Student: A tryptophan near the target's N-terminus stands out at one end of this largely helical, largely hydrophobic site. The target is a cardiolipin synthase N-terminal domain-containing protein from Actinomycetes, and the design is a 91-residue minibinder.

Target sequence: MANKKSWSDMTPTQKKVVVVAGVVEVALTTWCLRDLRQRPAALVRGPKALWAPAMSVQPVGPIAYLVWGRRR

Starting binder: HSLEEEKKELEELAKAAISFVEKASAAVLEDFGGFIVDAAEAGEGSPSMLRFNIANKEKAADTFEFILELFKQYFKEEIEEVEEAIAAENN

A model of the two together, with the target as the first chain:
Amino acid sequence: MANKKSWSDMTPTQKKVVVVAGVVEVALTTWCLRDLRQRPAALVRGPKALWAPAMSVQPVGPIAYLVWGRRR
Amino acid sequence: HSLEEEKKELEELAKAAISFVEKASAAVLEDFGGFIVDAAEAGEGSPSMLRFNIANKEKAADTFEFILELFKQYFKEEIEEVEEAIAAENN
């Protein structure tokens, strides 16, 4: 994403939005991976080994895990 | 509420944000590593799936390093702006 050229073309407000989004993304990914590691496999839809790399697909992976991937 | 105080607050925010990403990166890599080891020890997961997980662990590390560089650049620019304002005020 942001390279030197793209970044310098952005307004201060746009840069702030990118930073805030980055914080949210980092927090979601970290929390979801930790939850996935701690959660018993029986309470996770599908294999945990597939969900782990799914978290690298931002932002859909962590959201899908939270909404659908966790069994009650 | 002085410009010097704003600079100090911005520096503290930058430190916190950078530390957060660094800690999150370490936690993510530890958790990815754990998944790979756990699957291998259990005899579960195909060799292809294990290689896929190793590749995604590396991709996640690269992504967090990229985010870290963006944070460093953002805060560097913000701090420089406040420093310029302080210099202008002292004239």

How should I read the comparisons?

Tutor: Every structure and outcome here is a computer prediction, not a measurement. Each step alters the binder, beginning from the best design so far, and is judged against that design.

Student: The first substitution is Phe32 to Trp, in helix 1. What does the phenylalanine touch?

Tutor: The starting design has no reliable placement on the target, so I can't say. With tryptophan it is expected to be a weaker binder. That variant has no dependable pose either, leaving no contacts to explain the difference.

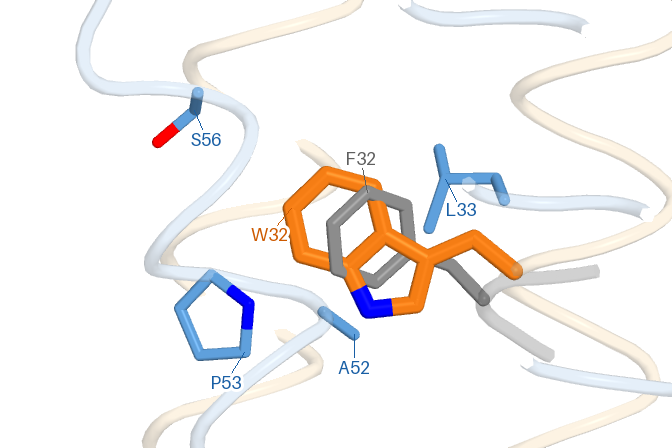
Phe32 to Trp, with the old side chain in gray, the new one in orange, and target Leu33, Ala52, Pro53 and Ser56 in blue. The close-ups each come from a single predicted structure, whose polar contacts are dashed; a bond that most other predictions lack is treated as absent in the text.

Student: What about Val28 to Ser, on the same helix?

Tutor: This is also expected to be a weaker binder than the start. Serine is smaller and more polar, but neither residue's partners can be assigned.

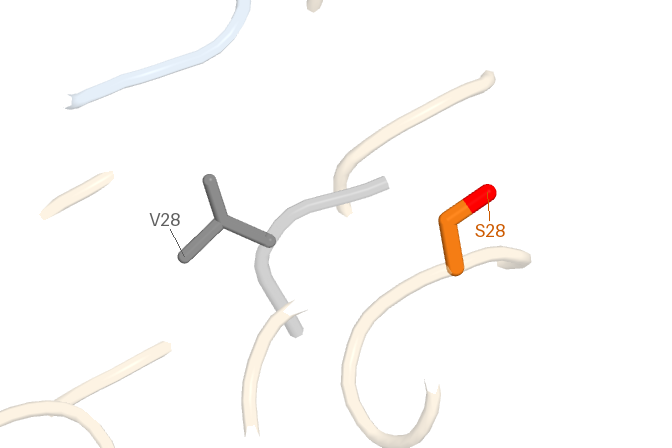
Val28 to Ser, with the old binder laid onto the new pose and no target residue near enough to draw.

Student: And Ala24 to Leu, one turn earlier?

Tutor: Again, a weaker binder is expected. The placement stays uncertain, and so does the reason.

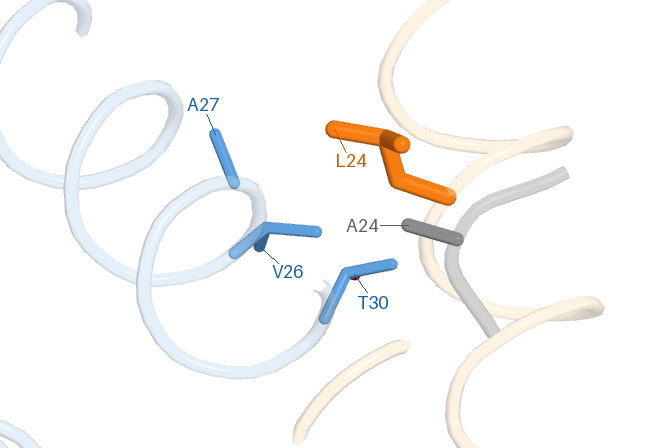
Ala24 to Leu beside target Val26, Ala27 and Thr30.

Student: In helix 2, what does Asn56 to Pro do?

Tutor: It is expected to give a weaker binder, still without a trustworthy pose, so the start remains the best design so far. Proline lacks the backbone NH that a helix uses for hydrogen bonding, which may contribute.

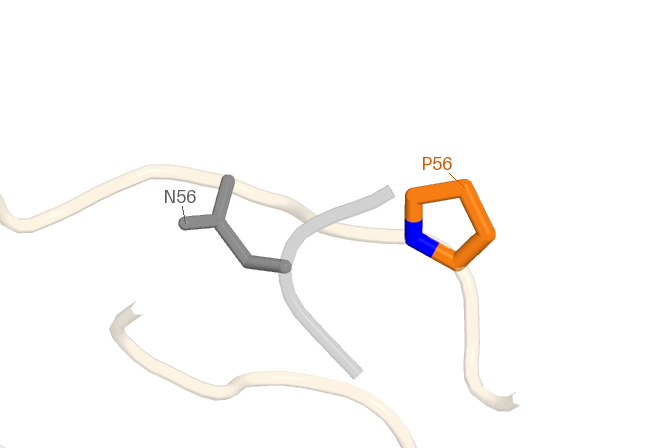
Asn56 to Pro, with the old binder superposed on the new pose and no target residue within drawing range.

Student: Next is Ala60 to Leu, also in helix 2.

Tutor: The alanine's partners are unknown. The variant is expected to be a far stronger binder and becomes the best design so far. It has a well-defined pose, with Leu60 resting against target Thr29, Ser56 and Gln58. Leucine probably fills a space between two stretches of the target that a methyl group cannot span.

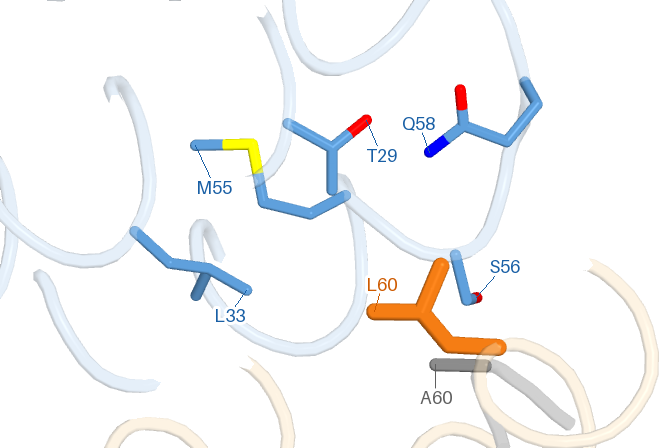
Ala60 to Leu among target Thr29, Leu33, Met55, Ser56 and Gln58.

Student: Keeping Leu60, what happens with Phe20 to Val?

Tutor: Phe20, in helix 1, lies across target Val23, Val26 and Ala27. A much weaker binder is expected with valine, and the pose becomes unreliable again. Valine is hydrophobic too, but likely too short to cover this patch as the ring does.

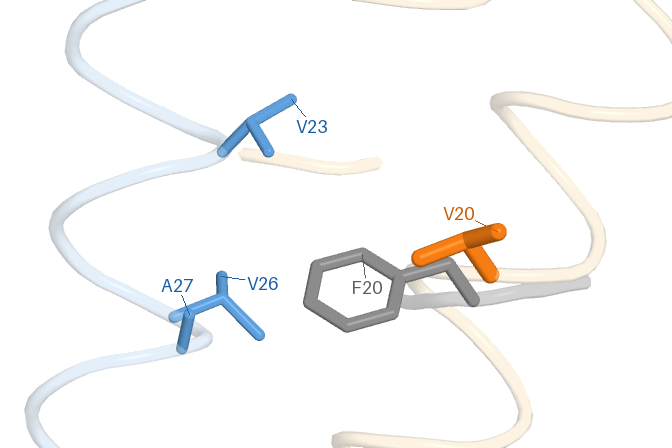
Phe20 to Val opposite target Val23, Val26 and Ala27.

Student: How about Phe35 to Ile, further along helix 1?

Tutor: Phe35 meets target Leu36, Arg37, Lys48 and Ala52. The isoleucine version is expected to be a far stronger binder, and it is carried forward. Ile35 keeps the same partners. Elsewhere, binder Met49 reaches target Leu50 and binder Asn53 hydrogen-bonds to the backbone of target Ala49, although binder Val28 leaves target Thr29. The smaller side chain may let this end of the binder settle closer.

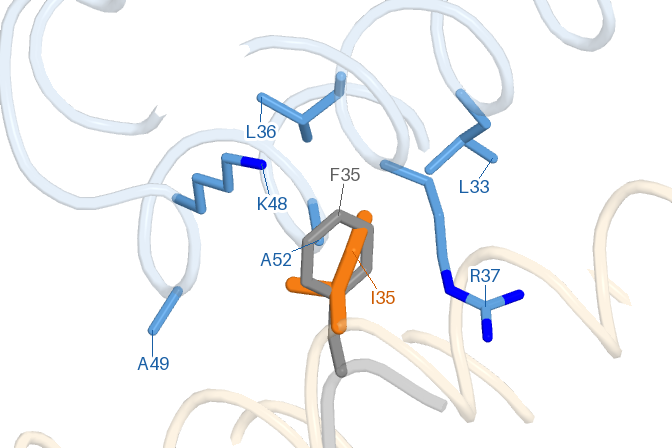
Phe35 to Ile amid target Leu36, Arg37, Lys48 and Ala52.

Student: Now a pair in helix 1: Phe20 to Leu with Ala24 to Gln.

Tutor: Phe20 covers target Val23, Val26 and Ala27, while Ala24 touches target Thr30. Together the substitutions are expected to make a far weaker binder. Leu20 finds no lasting contact, and Gln24 leans on target Val26 and Thr30. Binder Val28 regains target Thr29, but binder Asn53 loses its hydrogen bond. Losing the ring is a plausible cause, though the glutamine's share can't be separated.

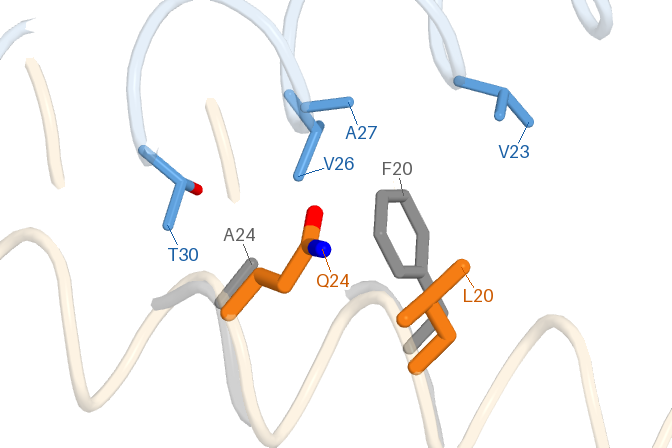
Phe20 to Leu and Ala24 to Gln, with target Val23, Val26, Ala27 and Thr30.

Student: What of Phe32 to Leu together with Glu77 to His?

Tutor: Phe32 sits against target Leu33, Ala52 and Pro53. Glu77, in helix 2, hydrogen-bonds to Trp7, the target tryptophan you noticed, and forms a salt bridge with target Lys15. This variant is expected to be a much weaker binder. Leu32 keeps Leu33 and Ala52 but misses Pro53, and His77 has no stable partner. Binder Leu60 also loses target Thr29 and Ser56, and binder Phe64 loses Thr29. Reduced packing, the missing negative charge or both could be responsible.

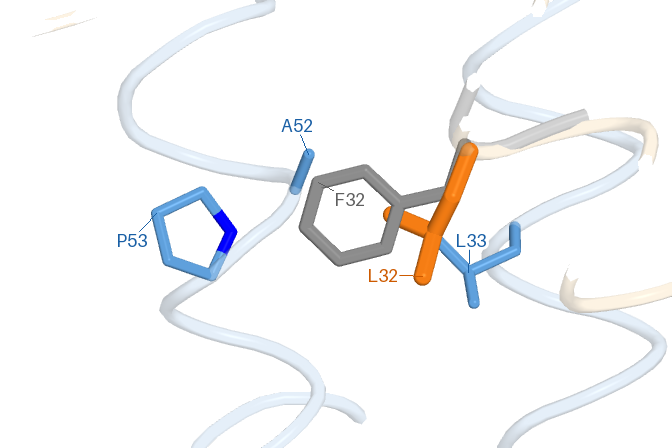
Phe32 to Leu next to target Leu33, Ala52 and Pro53.

Student: The next step combines Asn56 to Gln and Leu70 to Gly, both in helix 2.

Tutor: Asn56 touches target Pro53 and hydrogen-bonds to target Ser56, while Leu70 rests on target Trp7. The expectation is a weaker binder. Gln56 stays on Pro53, but its bond to Ser56 now involves backbone. Gly70 only grazes Trp7, and binder Leu60 slips off Ser56. Glycine offers no side chain and tends to loosen helices, so it may be costly, but the glutamine could matter too.

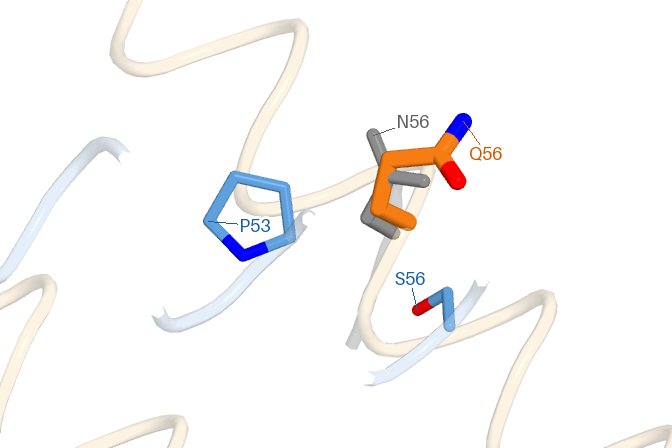
Asn56 to Gln alongside target Pro53 and Ser56.

Student: And Glu77 to Lys on its own?

Tutor: The glutamate holds target Trp7 and Lys15, and with lysine the design is expected to be a weaker binder. Lys77 makes no persistent contact, and binder Gln73 comes away from Trp7. Lysine can neither pair with another positive charge nor accept a hydrogen bond from the indole. Since histidine loses those contacts too, the position seems to suit an acid.

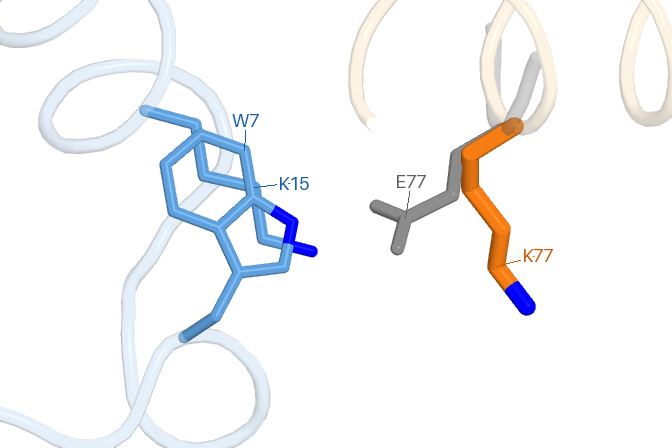
Glu77 to Lys near target Trp7 and Lys15.

Student: What does Phe64 to Tyr do?

Tutor: Phe64, midway along helix 2, presses on target Val26 and Thr29. The variant is expected to be about as strong a binder, so phenylalanine stays. Tyr64 keeps that packing and adds hydrogen bonds to target Thr30 and the backbone of Val26 and Thr30. However, binder Val28 loses Thr30, binder Leu60 loses target Ser56, and binder Asn56 shifts to a backbone bond with that serine. The gains and losses may cancel.

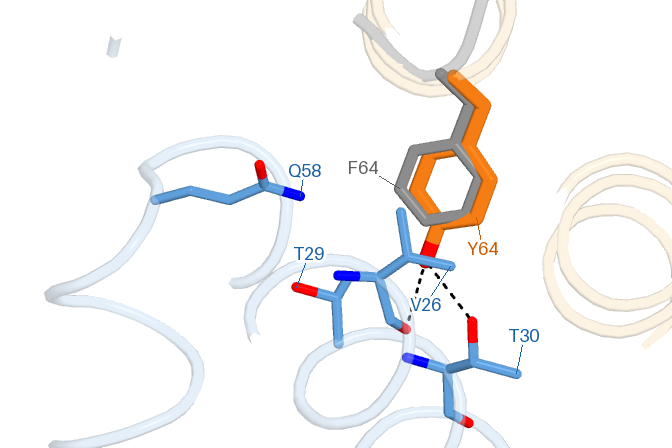
Phe64 to Tyr with target Val26, Thr29, Thr30 and Gln58.

Student: How does Leu60 to Pro fare?

Tutor: In the best design so far, Leu60 contacts target Thr29 and Ser56. Proline is expected to make it a far weaker binder, and no reliable pose remains. Like alanine, proline probably lacks the reach needed here, and it may also kink helix 2.

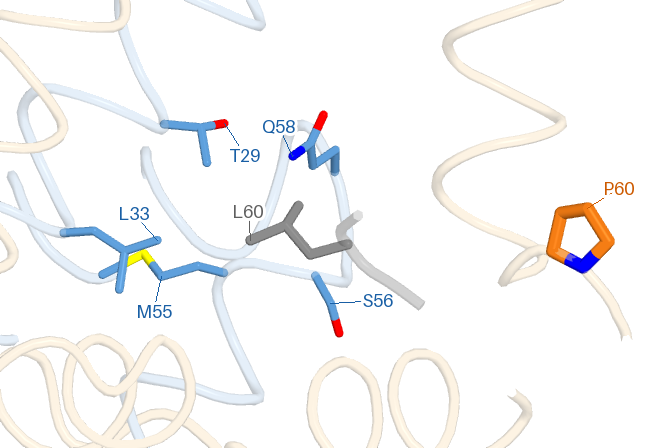
Leu60 to Pro, laid onto the earlier design's pose, with target Thr29, Leu33, Met55, Ser56 and Gln58.

Student: What about Phe20 to Ser?

Tutor: That takes the ring off target Val23, Val26 and Ala27, and the result is expected to be a weaker binder. Ser20 has no regular contact, although binder Phe66 picks up target Asn3 and binder Ile67 picks up target Gly22. A small polar group presumably leaves the nonpolar patch uncovered.

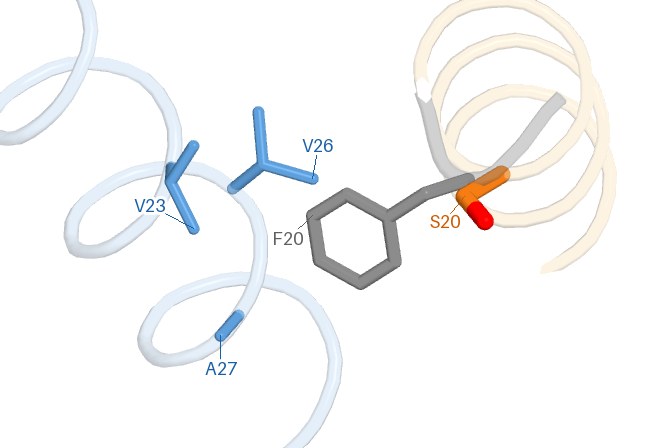
Phe20 to Ser, shown with target Val23, Val26 and Ala27.

Student: And Phe20 to Trp, facing that same patch?

Tutor: Here a binder of similar strength is expected, and Phe20 is retained. Trp20 covers target Val23, Val26 and Ala27 as well. Binder Ile67 gains target Gly22, while binder Tyr74 loses target Lys16. Set beside valine, leucine and serine, this suggests that the patch needs a broad aromatic side chain, with no reward for exceeding phenylalanine's size.

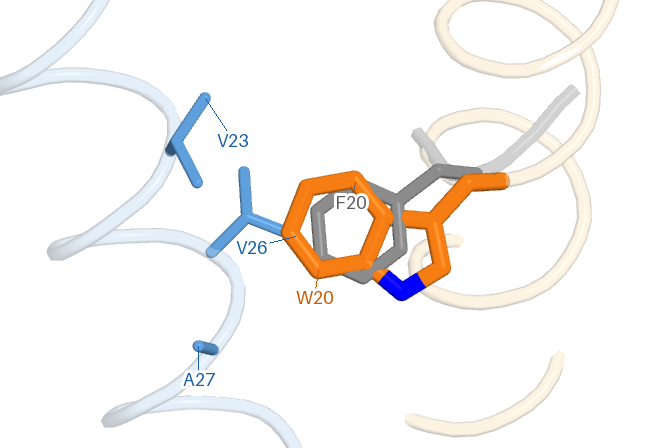
Phe20 to Trp facing target Val23, Val26 and Ala27.

Student: Next comes Glu30 to Asp in helix 1, with Asn53 to Trp in helix 2.

Tutor: Glu30 just brushes target Arg37. Asn53 bonds to the backbone of target Ala49 and touches target Pro53. The pair is expected to leave binding strength essentially unchanged, and neither is kept. Asp30 forms a salt bridge and a backbone hydrogen bond with Arg37, while Trp53 preserves the asparagine's contacts and adds packing on Ala49. Binder Lys59 gains target Ser56, and binder Met49 loses target Leu50. The contacts don't clearly explain why these additions bring no benefit.

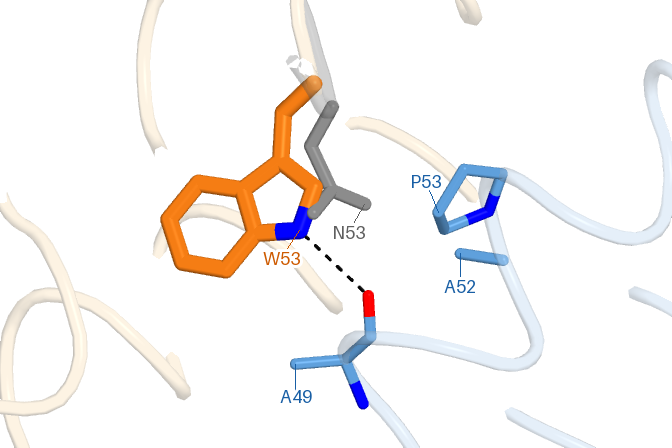
Asn53 to Trp beside target Ala49, Ala52 and Pro53.

Student: What about Ala39 to Leu with Gly45 to Leu?

Tutor: Ala39, late in helix 1, scarcely reaches target Ala49, and Gly45, in the loop, has no consistent partner. This is expected to be a stronger binder, so both substitutions join the best design so far. Leu39 lies against target Lys48 and Ala49, whereas Leu45 only skims Ala49. Binder Val28, Met49 and Lys59 gain target Thr29, Ala49 and Ser56, respectively, while binder Ala24 leaves target Thr30 and binder Ile35 leaves Lys48. Extra nonpolar coverage at this edge likely helps, but neither leucine is tested alone.

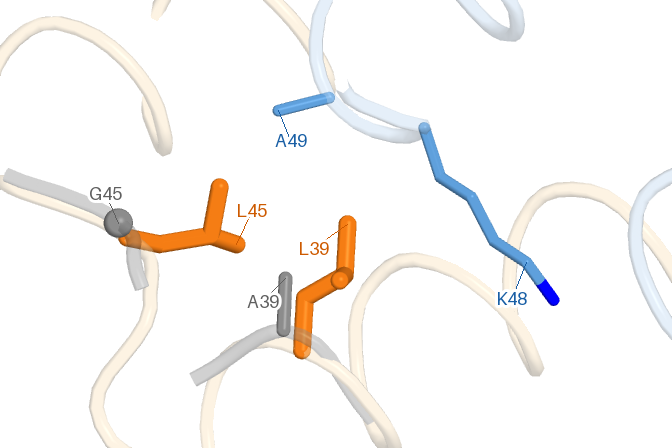
Ala39 to Leu and Gly45 to Leu near target Lys48 and Ala49.

Student: On that design, what do Val28 to Ser and Asn53 to Ile do?

Tutor: Val28 nestles against target Thr29, Thr30 and Leu33, and Asn53 still engages target Pro53 and the Ala49 backbone. A weaker binder is the expected result. Ser28 trades its packing for a hydrogen bond to Thr30, which binder Ala24 now also contacts. Ile53 touches Ala49 and Pro53, but its side chain cannot hydrogen-bond. Binder Phe32, Ile35 and Met49 lose target Pro53, Ala52 and Ala49, respectively. The new polar contacts apparently fail to repay the losses, and either substitution could be at fault.

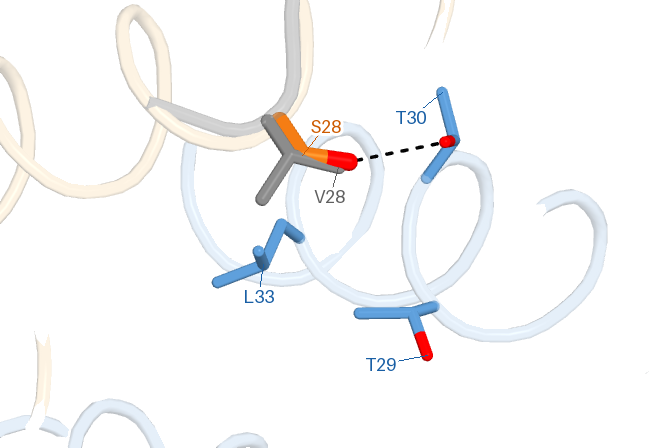
Val28 to Ser by target Thr29, Thr30 and Leu33.

Student: And Phe71 to Ile, in helix 2?

Tutor: Phe71 rests on target Val19, Gly22 and Val23. The variant is expected to be a comparably strong binder, and the phenylalanine stays. Ile71 makes only glancing contact with Val19 and Val23. Binder Ala24 and Ile67 gain target Thr30 and Gly22, while binder Phe20 and Met49 lose target Val26 and Leu50. Small shifts elsewhere may compensate for the missing ring.

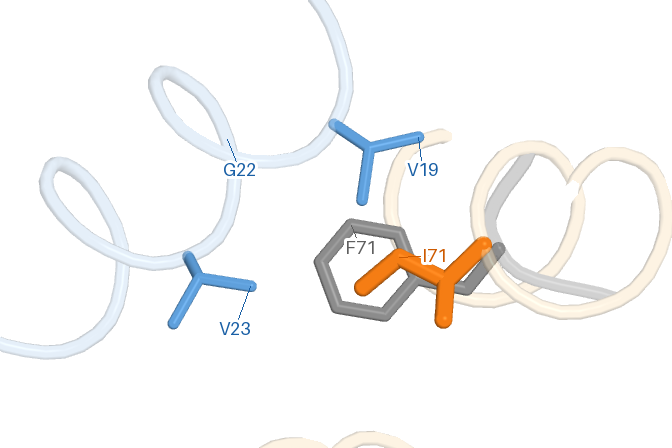
Phe71 to Ile opposite target Val19, Gly22 and Val23.

Student: Which design comes out best overall?

Tutor: The one carrying Ala60 to Leu, Phe35 to Ile, Ala39 to Leu and Gly45 to Leu. It is expected to be a far stronger binder than the start, and its interface is confidently predicted.

Final binder: HSLEEEKKELEELAKAAISFVEKASAAVLEDFGGIIVDLAEAGELSPSMLRFNIANKEKLADTFEFILELFKQYFKEEIEEVEEAIAAENN

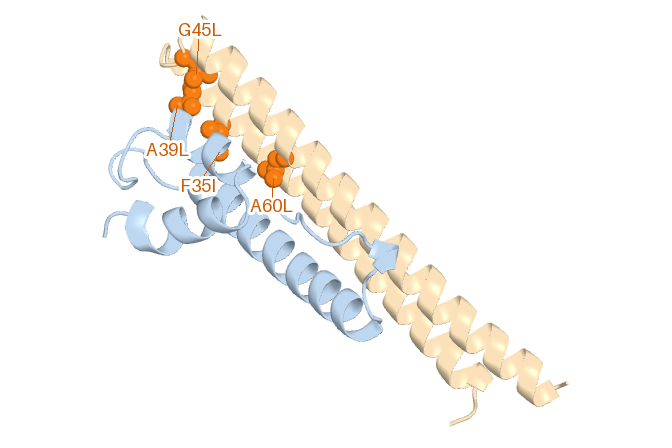
The whole final complex, with the target in pale blue, the binder in pale orange, and the side chains that differ from the start as orange spheres.

Student: So what does this target want from a binder?

Tutor: The predictions favor a long nonpolar face on two helices, with each side chain sized to its spot. In the middle, they favor leucine at binder position 60, which in the final design meets target Thr29, Met55 and Ser56, flanked by binder Val28, Phe32 and Phe64. Position 20 does best with a large aromatic over target Val23, Val26 and Ala27, yet position 35 prefers isoleucine to phenylalanine. Leucines at 39 and 45 are favored as a pair, while 64 tolerates tyrosine and 71 tolerates isoleucine.

Polar contacts border that face. Binder Asp31 pairs with target Arg34 and Arg37, though no step tests it, and binder Asn53 and Asn56 hydrogen-bond to target Ala49 and Ser56. Target Trp7 is cradled by binder Leu70, Gln73 and Tyr74, with an acid favored at 77 to engage both it and target Lys15.

The predictions disfavor proline within helix 2, small side chains at 20 or 60, and a positive charge at 77. They also caution against assuming that an extra hydrogen bond means a stronger binder, particularly when packing is lost along the way.